The target is a DUF6265 domain-containing protein from Janthinobacterium agaricidamnosum.

Target sequence: MTLLMTLASAALVFAASTSHAAVAAASETESVAKLSWLAGCWHAAGPAPRYEEKWTPASDGSISGTTLGMRDGKYQPFEFAQLRVTEPGQLAYVAKPNGAPPVVFNLLSGGKPNDFTFGNLDNDFPSRIVYHRDNANSLRVSIIGTLKGKFTTVQIPMTRGKCETK

Starting nanobody, numbered sequentially: EVQLQASGGGLVQAGGSLRLSCAASRSDVVILGMGWYRQAPGKQRELVASIFLFGNTNYPDSVKGRFAISRDNAENTVYLQMNSLKPEDTAVYYCNTYVKFGGDFWGQGTQVTVSS

Backbone model:
């Protein structure tokens, strides 16, 4: 009884802590892994301005992104973001502006396998960011919300290509 | 077609402040990024501030700490607060936007004159 209770208490504490930490780590990795296809460089279809999203491979439970725009004949970084777990079970798109607090868009439930909708209900615009994979080399980014009192959707079709940044 | 309405220029004494604004005329257009540029007579146009959709900003050293760019995404409007103005800030100021459909758009310039 005493030895079993001591082992069960120690094992339960370690198992609970290990299981909680292992479940959280596995959930974090699994959620980010569903977006592993995003890694690489993507270019906006259509006319100027030229626009690139550069995403890292998944590492340490996150995928990091840089949005680059053409200015003065070269791509320059405009925005930084991470796809990562911010709370247990909550994958998020975290925009990281250098002069302001991070802006967090949580993954909304009920998404299709190739459709990842990130929401921020406290924003009028954007209130949703959608990453939709058409195929291995084609993606659509949608920026959605209320603009001047009107529901607005902007779609940015993108194709995989060579990374243009040094 | 996007029309940009820039306002807030004028004449101000050195050490003073001005606030410029730039609003898109259409409610169905999203400004993904904004830049404020200036051009003094005989000089090349130069960037003085930029801001992107989620608030990332950039400033050249000549204005850093004195100028602040901000945006109101719901109103499709961006602002440039210019403090501690110097005579060398005298220029025509232009706003420029990056929009998804049609590339770069430029507003009409607004004159800023800083007297010593």
């Amino acid at each position: 009884m005493t030895l079993l209770m001591t082992l069960a208490s120690a094992a339960l504490v370690f198992a609970a802590s290990t299981s909680h930490a292992a479940v959280a780590a596995a959930s974090e990795t699994e959620s980010v892994a569903k977006l592993s296809w995003l890694a690489g460089c993507w270019h906006a279809a259509g006319p100027a301005p030229r626009y690139e999203e550069k995403w890292t491979p998944a590492s340490d439970g996150s995928i990091s992104g840089t949005t680059l725009g053409m200015r003065d004949g070269k791509y320059q970084p405009f925005e930084f973001a991470q796809l990562r777990v911010t709370e247990p079970g909550q994958l998020a798109y975290v925009a990281k502006p250098n002069g302001a607090p991070p802006v967090v868009f949580n993954l909304l439930s009920g998404g299709k396998p190739n459709d990842f909708t990130f929401g921020n209900l406290d924003n009028d615009f954007p209130s949703r960011i959608v990453y939709h994979r058409d195929n291995a080399n084609s993606l659509r980014v949608s920026i959605i919300g209320t603009l001047k009192g009107k529901f607005t959707t902007v779609q940015i079709p993108m194709t995989r290509g060579k990374c243009e940044t040094k | 077609e996007v029309q940009l309405q820039a306002s807030g220029g004028g004449l101000v004494q050195a050490g003073g402040s001005l606030r410029l604004s730039c609003a898109a005329s259409r409610s169905d257009v999203v400004i993904l990024g904004m830049g404020w540029y200036r051009q003094a007579p005989g000089k090349q146009r130069e960037l003085v501030a930029s801001i992107f959709l989620f608030g990332n900003t950039n400033y050249p050293d000549s204005v850093k700490g004195r100028f602040a760019i901000s945006r109101d995404n719901a109103e499709n409007t961006v602002y440039l607060q210019m403090n501690s103005l110097k005579p060398e800030d005298t220029a025509v100021y232009y706003c420029n936007t990056y929009v998804k459909f049609g590339g770069d758009f430029w507003g009409q310039g607004t004159q800023v004159t800083v007297s010593s």

All structures here are computed, and whether a substitution strengthens, weakens or maintains binding is likewise a prediction, not a measurement.

## Mutant 1: F52K

We begin in the binder's CDR2 with F52K, which scores far above the starting design. Phe52 lies against the target's Phe78 and Glu79. Lysine still packs on Phe78 and adds a hydrogen bond to the backbone of target Pro77, so a flexible chain with a polar tip seems to suit this strand. Nearby, the binder's Phe54 and Asn56 each lose a hydrogen bond but gain packing. This becomes the best design so far.

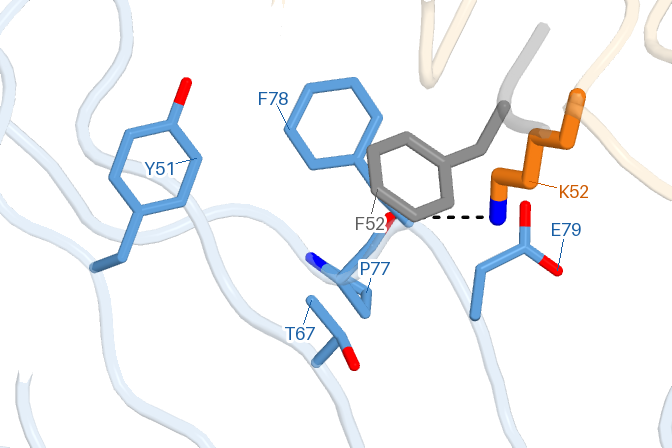
F52K near target Pro77, Phe78 and Glu79, with the old side chain gray, the new one orange and target residues blue. In every panel, a dashed line is a polar contact in that particular model; some don't hold up in repeat predictions, and the text doesn't count them.

## Mutant 2: G33L

G33L, in CDR1, is predicted to be beneficial. Glycine hardly reaches the target's Phe78, whereas leucine packs against it. The added hydrophobic contact probably outweighs a hydrogen bond lost by the binder's Asn73. We carry Leu33 forward.

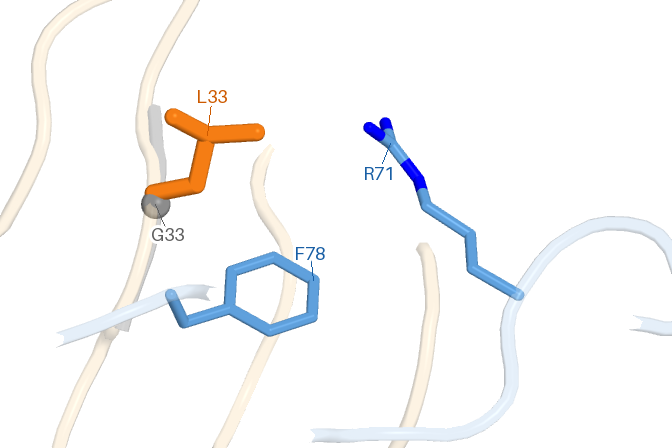
G33L with target Arg71 and Phe78.

## Mutant 3: R26Y, F54L, Y98R

Together, R26Y, F54L and Y98R score far below the best design so far, and the mutant cannot be placed reliably on the target. The binder's Arg26 only grazes the target, but Phe54 sits among target Ala95, Val103, Phe105 and Pro126, and Tyr98 covers Gly69, Arg71 and Phe78. Losing those rings is a plausible cause, though we cannot separate the effects. We keep none of them.

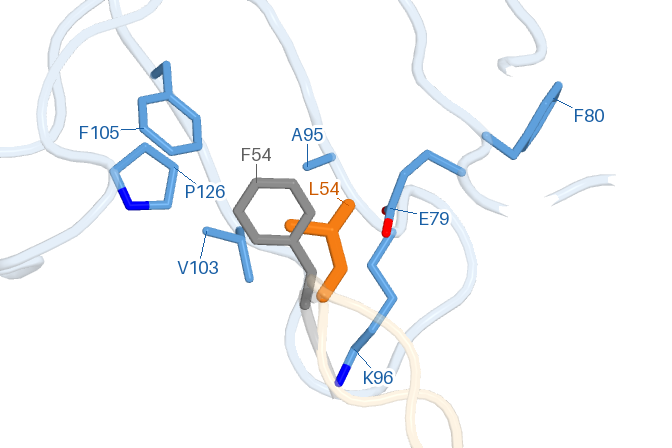
F54L near target Ala95, Val103, Phe105 and Pro126, with the mutant laid onto the earlier pose.

## Mutant 4: F101N

In CDR3, F101N is predicted to be neutral. Phenylalanine packs on the target's Ala44, Tyr51 and Ile156, while asparagine retains only Ile156, and the binder's Tyr98 picks up target Met70. The ring appears dispensable, but without a gain, Phe101 stays.

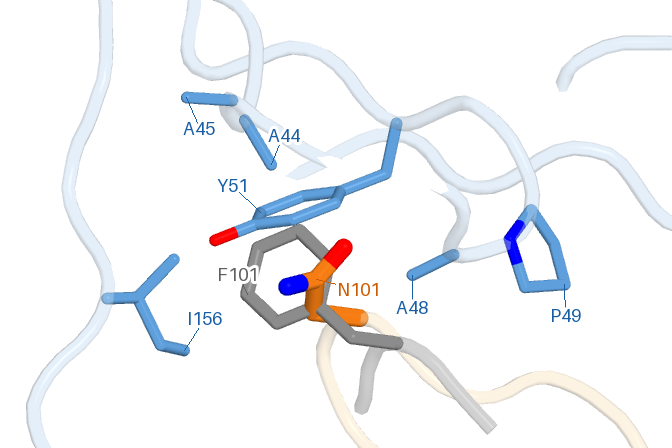
F101N with target Ala44, Tyr51 and Ile156.

## Mutant 5: G103D

The G103D mutant is expected to be a weaker binder. This CDR3 glycine just brushes the target's Pro49, and aspartate forms a salt bridge with target Arg50. The contacts don't explain the decline; perhaps the loop needs glycine's backbone freedom. We retain Gly103.

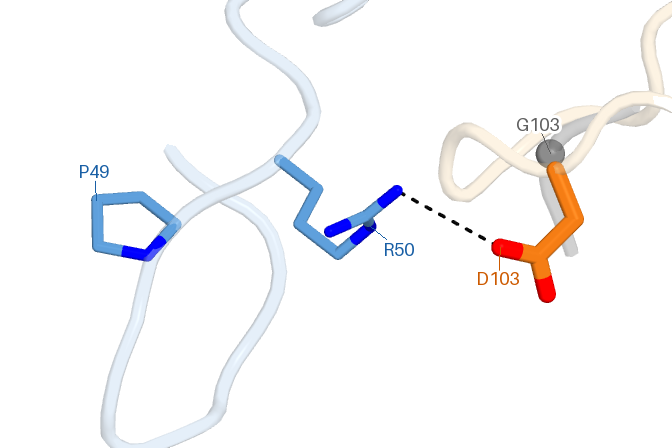
G103D beside target Pro49 and Arg50.

## Mutant 6: F101K, G102D, D104Y

Combining F101K, G102D and D104Y in CDR3 is predicted to be strongly deleterious, and no dependable pose emerges. Lysine brings charge to where Phe101 meets the target's Ala44, Tyr51 and Ile156. Aspartate replaces a glycine near target Pro49, and tyrosine cannot reproduce Asp104's salt bridge with target Arg71. Any of these could contribute, and all are dropped.

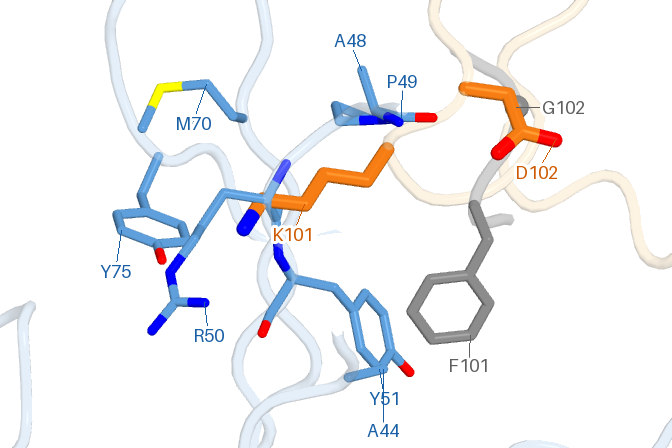
F101K and G102D near target Ala44, Pro49, Arg50 and Tyr51, with the mutant laid onto the earlier pose.

## Mutant 7: K100L

K100L scores about level with the best design so far. In CDR3, lysine makes only glancing contact with the target's Tyr51 and Glu53, while leucine packs on Tyr51 and Ile156. However, the binder's neighboring Phe101 loses its contact with Tyr51, so the two may compete for one surface. Lys100 stays.

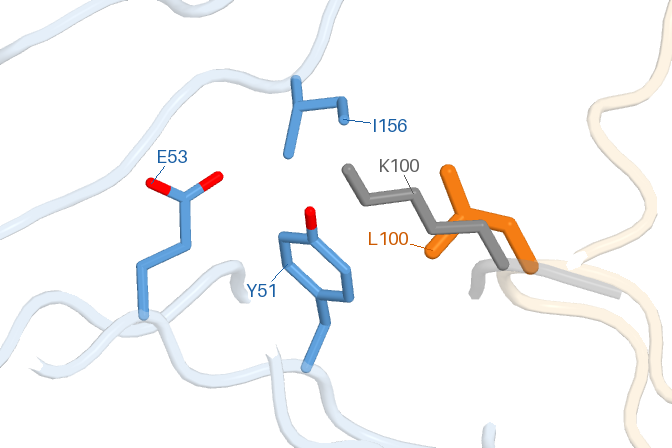
K100L with target Tyr51, Glu53 and Ile156.

## Mutant 8: V30A, Y98Q, F101L

With V30A, Y98Q and F101L, we expect a much weaker binder, whose placement is uncertain. Val30 in CDR1 packs on the target's Phe125, Ile143 and Val154, and alanine offers less to that hydrophobic patch. The CDR3 substitutions remove rings facing target Phe78 and Tyr51. The combined loss of packing may be responsible, and we discard the set.

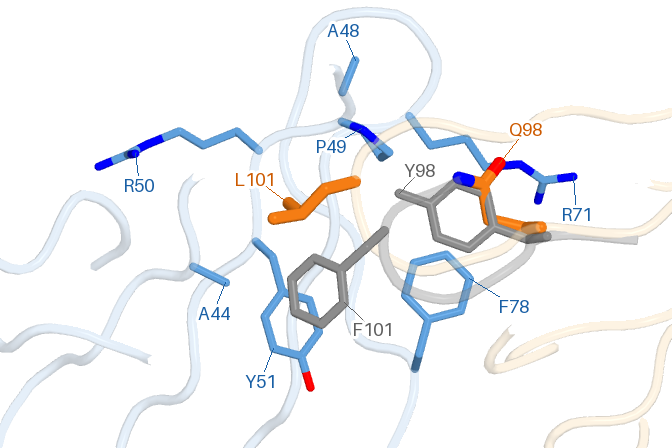
F101L and Y98Q near target Ala44, Tyr51, Arg71 and Phe78, with the mutant laid onto the earlier pose.

## Mutant 9: G102E

The prediction for G102E is neutral. Glycine skims the target's Pro49, and glutamate does little more, brushing Pro49 and Tyr51. This CDR3 position seems to have room for a side chain without gaining from it, so we keep glycine.

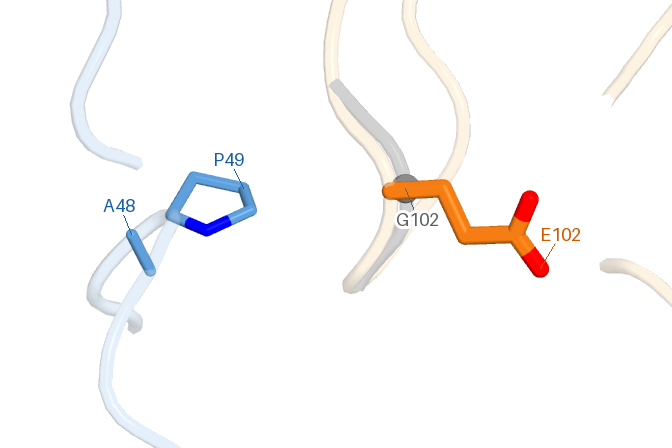
G102E beside target Ala48 and Pro49.

## Mutant 10: V29I, K100L, F101N

The mutant carrying V29I, K100L and F101N scores above the best design so far. In CDR1, Ile29 lightly touches the target's Leu147 and Val154, as valine does, and also Phe125. Leu100 packs on target Tyr51 and Ile156, while Asn101 packs on Tyr51 and hydrogen-bonds to the backbone of Arg50.

Both CDR3 substitutions are neutral alone. They may complement each other, with leucine covering the hydrophobic surface and asparagine adding a polar anchor, but Ile29 could also contribute. All three are carried forward.

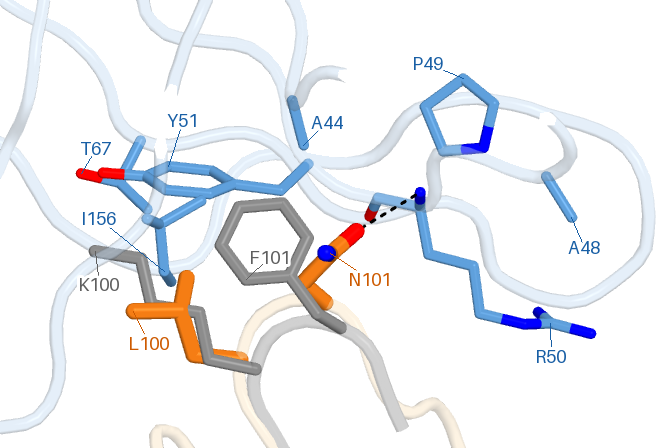
F101N and K100L with target Arg50, Tyr51 and Ile156.

## Mutant 11: K52Y

K52Y is predicted to be strongly deleterious. By now, the binder's Lys52 packs on target Phe78 and hydrogen-bonds to that residue's backbone. Tyrosine loses the bond and lies on Phe78 and Glu79, just as the original phenylalanine does. Both rings fare poorly against lysine, suggesting that the backbone bond, and perhaps the positive charge, matters. Lys52 stays.

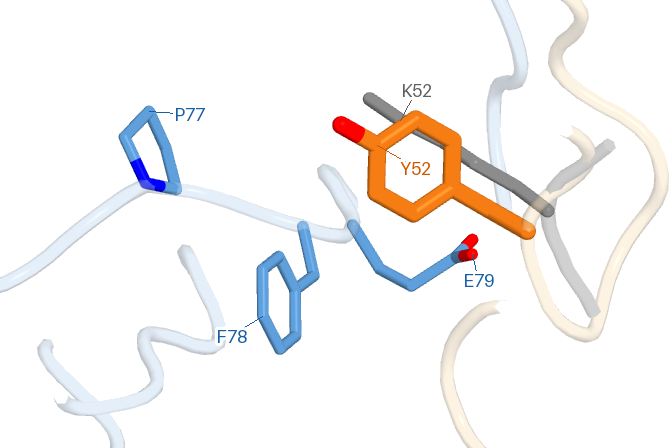
K52Y with target Pro77, Phe78 and Glu79.

## Mutant 12: G103L

G103L scores below the best design so far. Glycine sits just within reach of the target's Arg50, leucine finds no lasting contact, and the binder's Asn101 stops packing on target Tyr51. Since both an acidic and a hydrophobic replacement fare worse, glycine probably helps shape the loop, and we keep it.

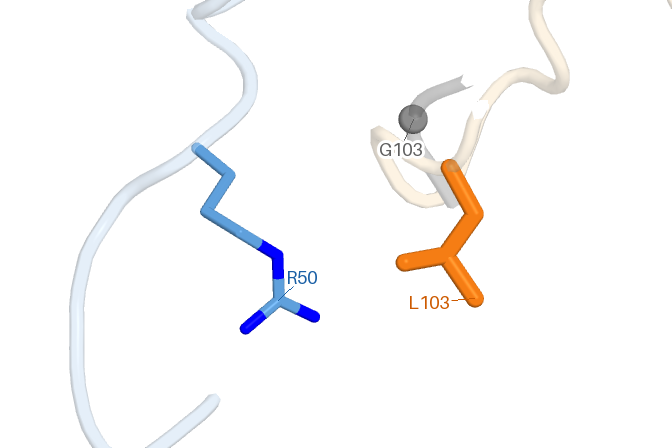
G103L near target Arg50.

## Mutant 13: L32Y, G55A, L100I

L32Y, G55A and L100I together are expected to give a far weaker binder. In CDR1, Leu32 packs on the target's Thr67 and Phe78; tyrosine trades Thr67 for Glu79 and hydrogen-bonds to its backbone. Meanwhile, the binder's Leu53 loses its own bond to Glu79. Ala55 loses glycine's faint contact with target Lys96, and Ile100 keeps leucine's partners. A disturbed CDR2 is one possible explanation, but no substitution is isolated, and none is kept.

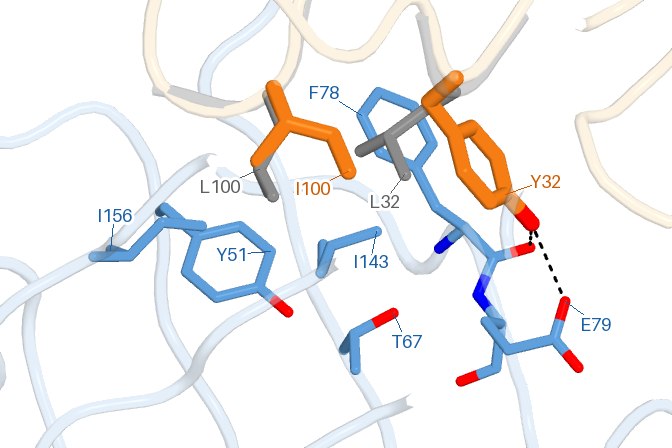
L32Y and L100I with target Tyr51, Thr67, Phe78, Glu79 and Ile156.

## Mutant 14: D104E

D104E leaves the predicted binding essentially unchanged. Either acid at this CDR3 position forms a salt bridge with the target's Arg71. The longer glutamate also approaches the like charge of target Asp72, which may offset a new hydrogen bond from the binder's Tyr37 to Arg71. We stay with aspartate.

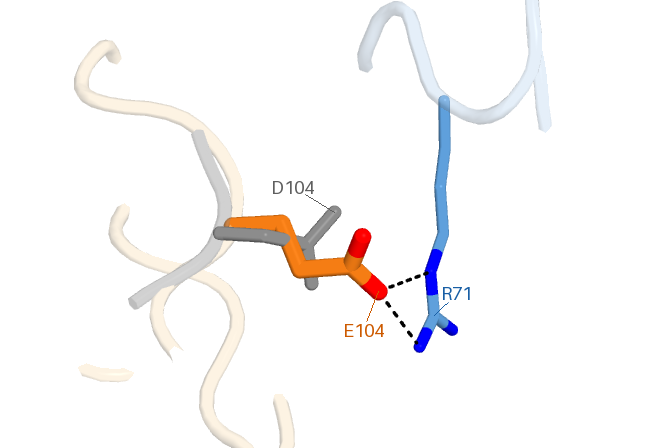
D104E with target Arg71.

## Mutant 15: V30I, F54H, L100A

The combination of V30I, F54H and L100A scores far below the best design so far, with no trustworthy model of the complex. All three alter hydrophobic contacts. Isoleucine adds bulk by the target's Phe125, Ile143 and Val154, histidine brings polarity to the pocket around Val103 and Phe105, and alanine likely falls short of Tyr51 and Ile156. We cannot apportion the loss, and we keep none.

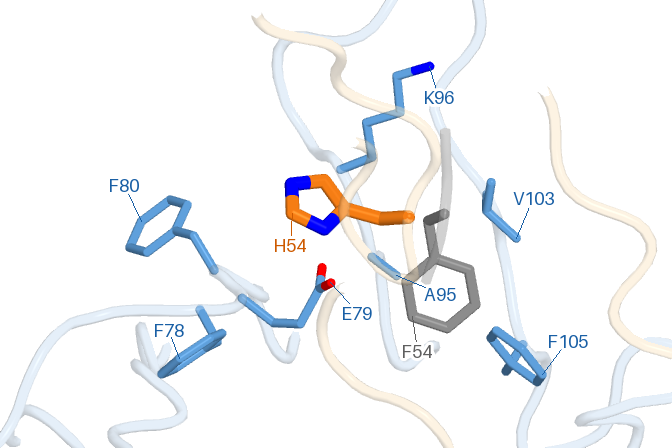
F54H near target Ala95, Val103 and Phe105, with the mutant laid onto the earlier pose.

## Mutant 16: S27E

In CDR1, S27E is predicted to be neutral. Serine packs on the target's Lys148, and its backbone hydrogen-bonds to target Thr152. Glutamate keeps the packing but loses that bond, and it forms no salt bridge despite the nearby lysine. Ser27 remains.

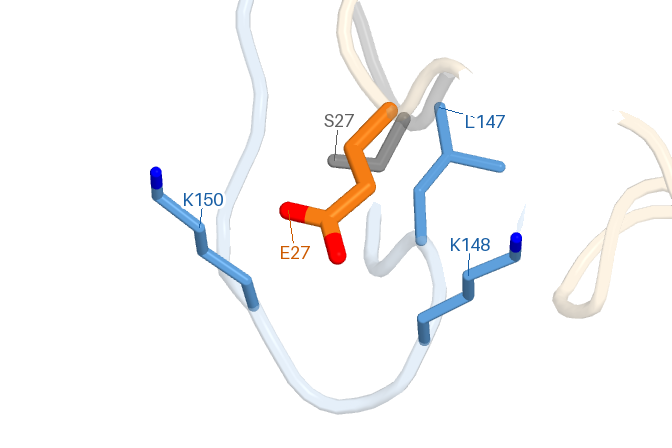
S27E with target Leu147, Lys148 and Lys150.

## Mutant 17: N101F

Restoring phenylalanine with N101F is predicted to be deleterious. The ring packs on the target's Ala44 and Ile156, but gives up asparagine's contact with Tyr51 and its hydrogen bond to the Arg50 backbone. This isolates a contribution from Asn101, which we keep. Its value evidently depends on context, probably on the adjacent Leu100.

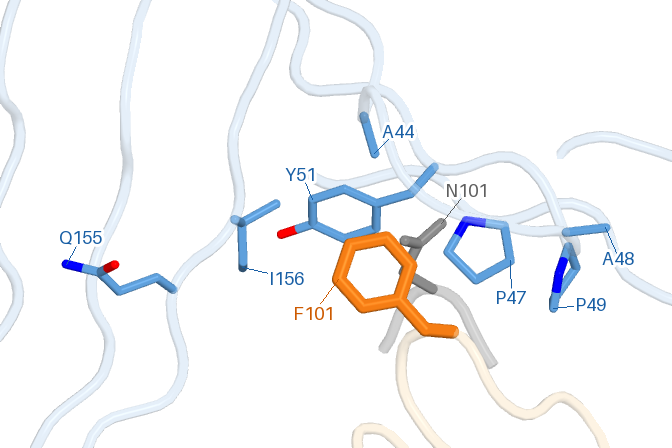
N101F with target Ala44, Tyr51 and Ile156.

## The resulting design

The best design overall is mutant 10, which carries V29I, G33L, F52K, K100L and F101N. It scores far above the start, and its interface is modelled with confidence.

Final sequence: EVQLQASGGGLVQAGGSLRLSCAASRSDIVILLMGWYRQAPGKQRELVASIKLFGNTNYPDSVKGRFAISRDNAENTVYLQMNSLKPEDTAVYYCNTYVLNGGDFWGQGTQVTVSS

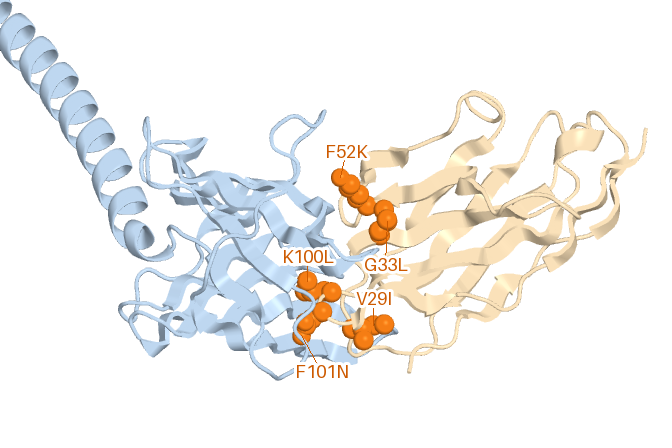
The whole final complex, with the target pale blue, the binder pale orange and side chains that differ from the start as orange spheres.

## What this target wants

The predictions favor hydrophobic packing around the target's Phe78, supported by hydrogen bonds to the target's backbone. The clearest preferences are for lysine at binder position 52, which supplies both, and leucine at 33. By the target's Tyr51 and Ile156, they favor Leu100 with the small, polar Asn101, followed in the loop by glycine at 103. Either acid at 104 can pair with target Arg71.

The modelled interface also rests on the binder's Phe54, in the pocket of target Ala95, Val103, Phe105 and Pro126; on Val30, against Phe125, Ile143 and Val154; and on Leu32 and Tyr98, against Phe78. Every mutant altering these scores far lower, but always with other substitutions, so their individual importance is inferred.

The predictions argue against an aromatic ring at 52, phenylalanine at 101 beside Leu100, and replacing Gly103, even to gain a salt bridge. Glutamate at binder position 27 or 102 appears tolerated but brings no expected benefit.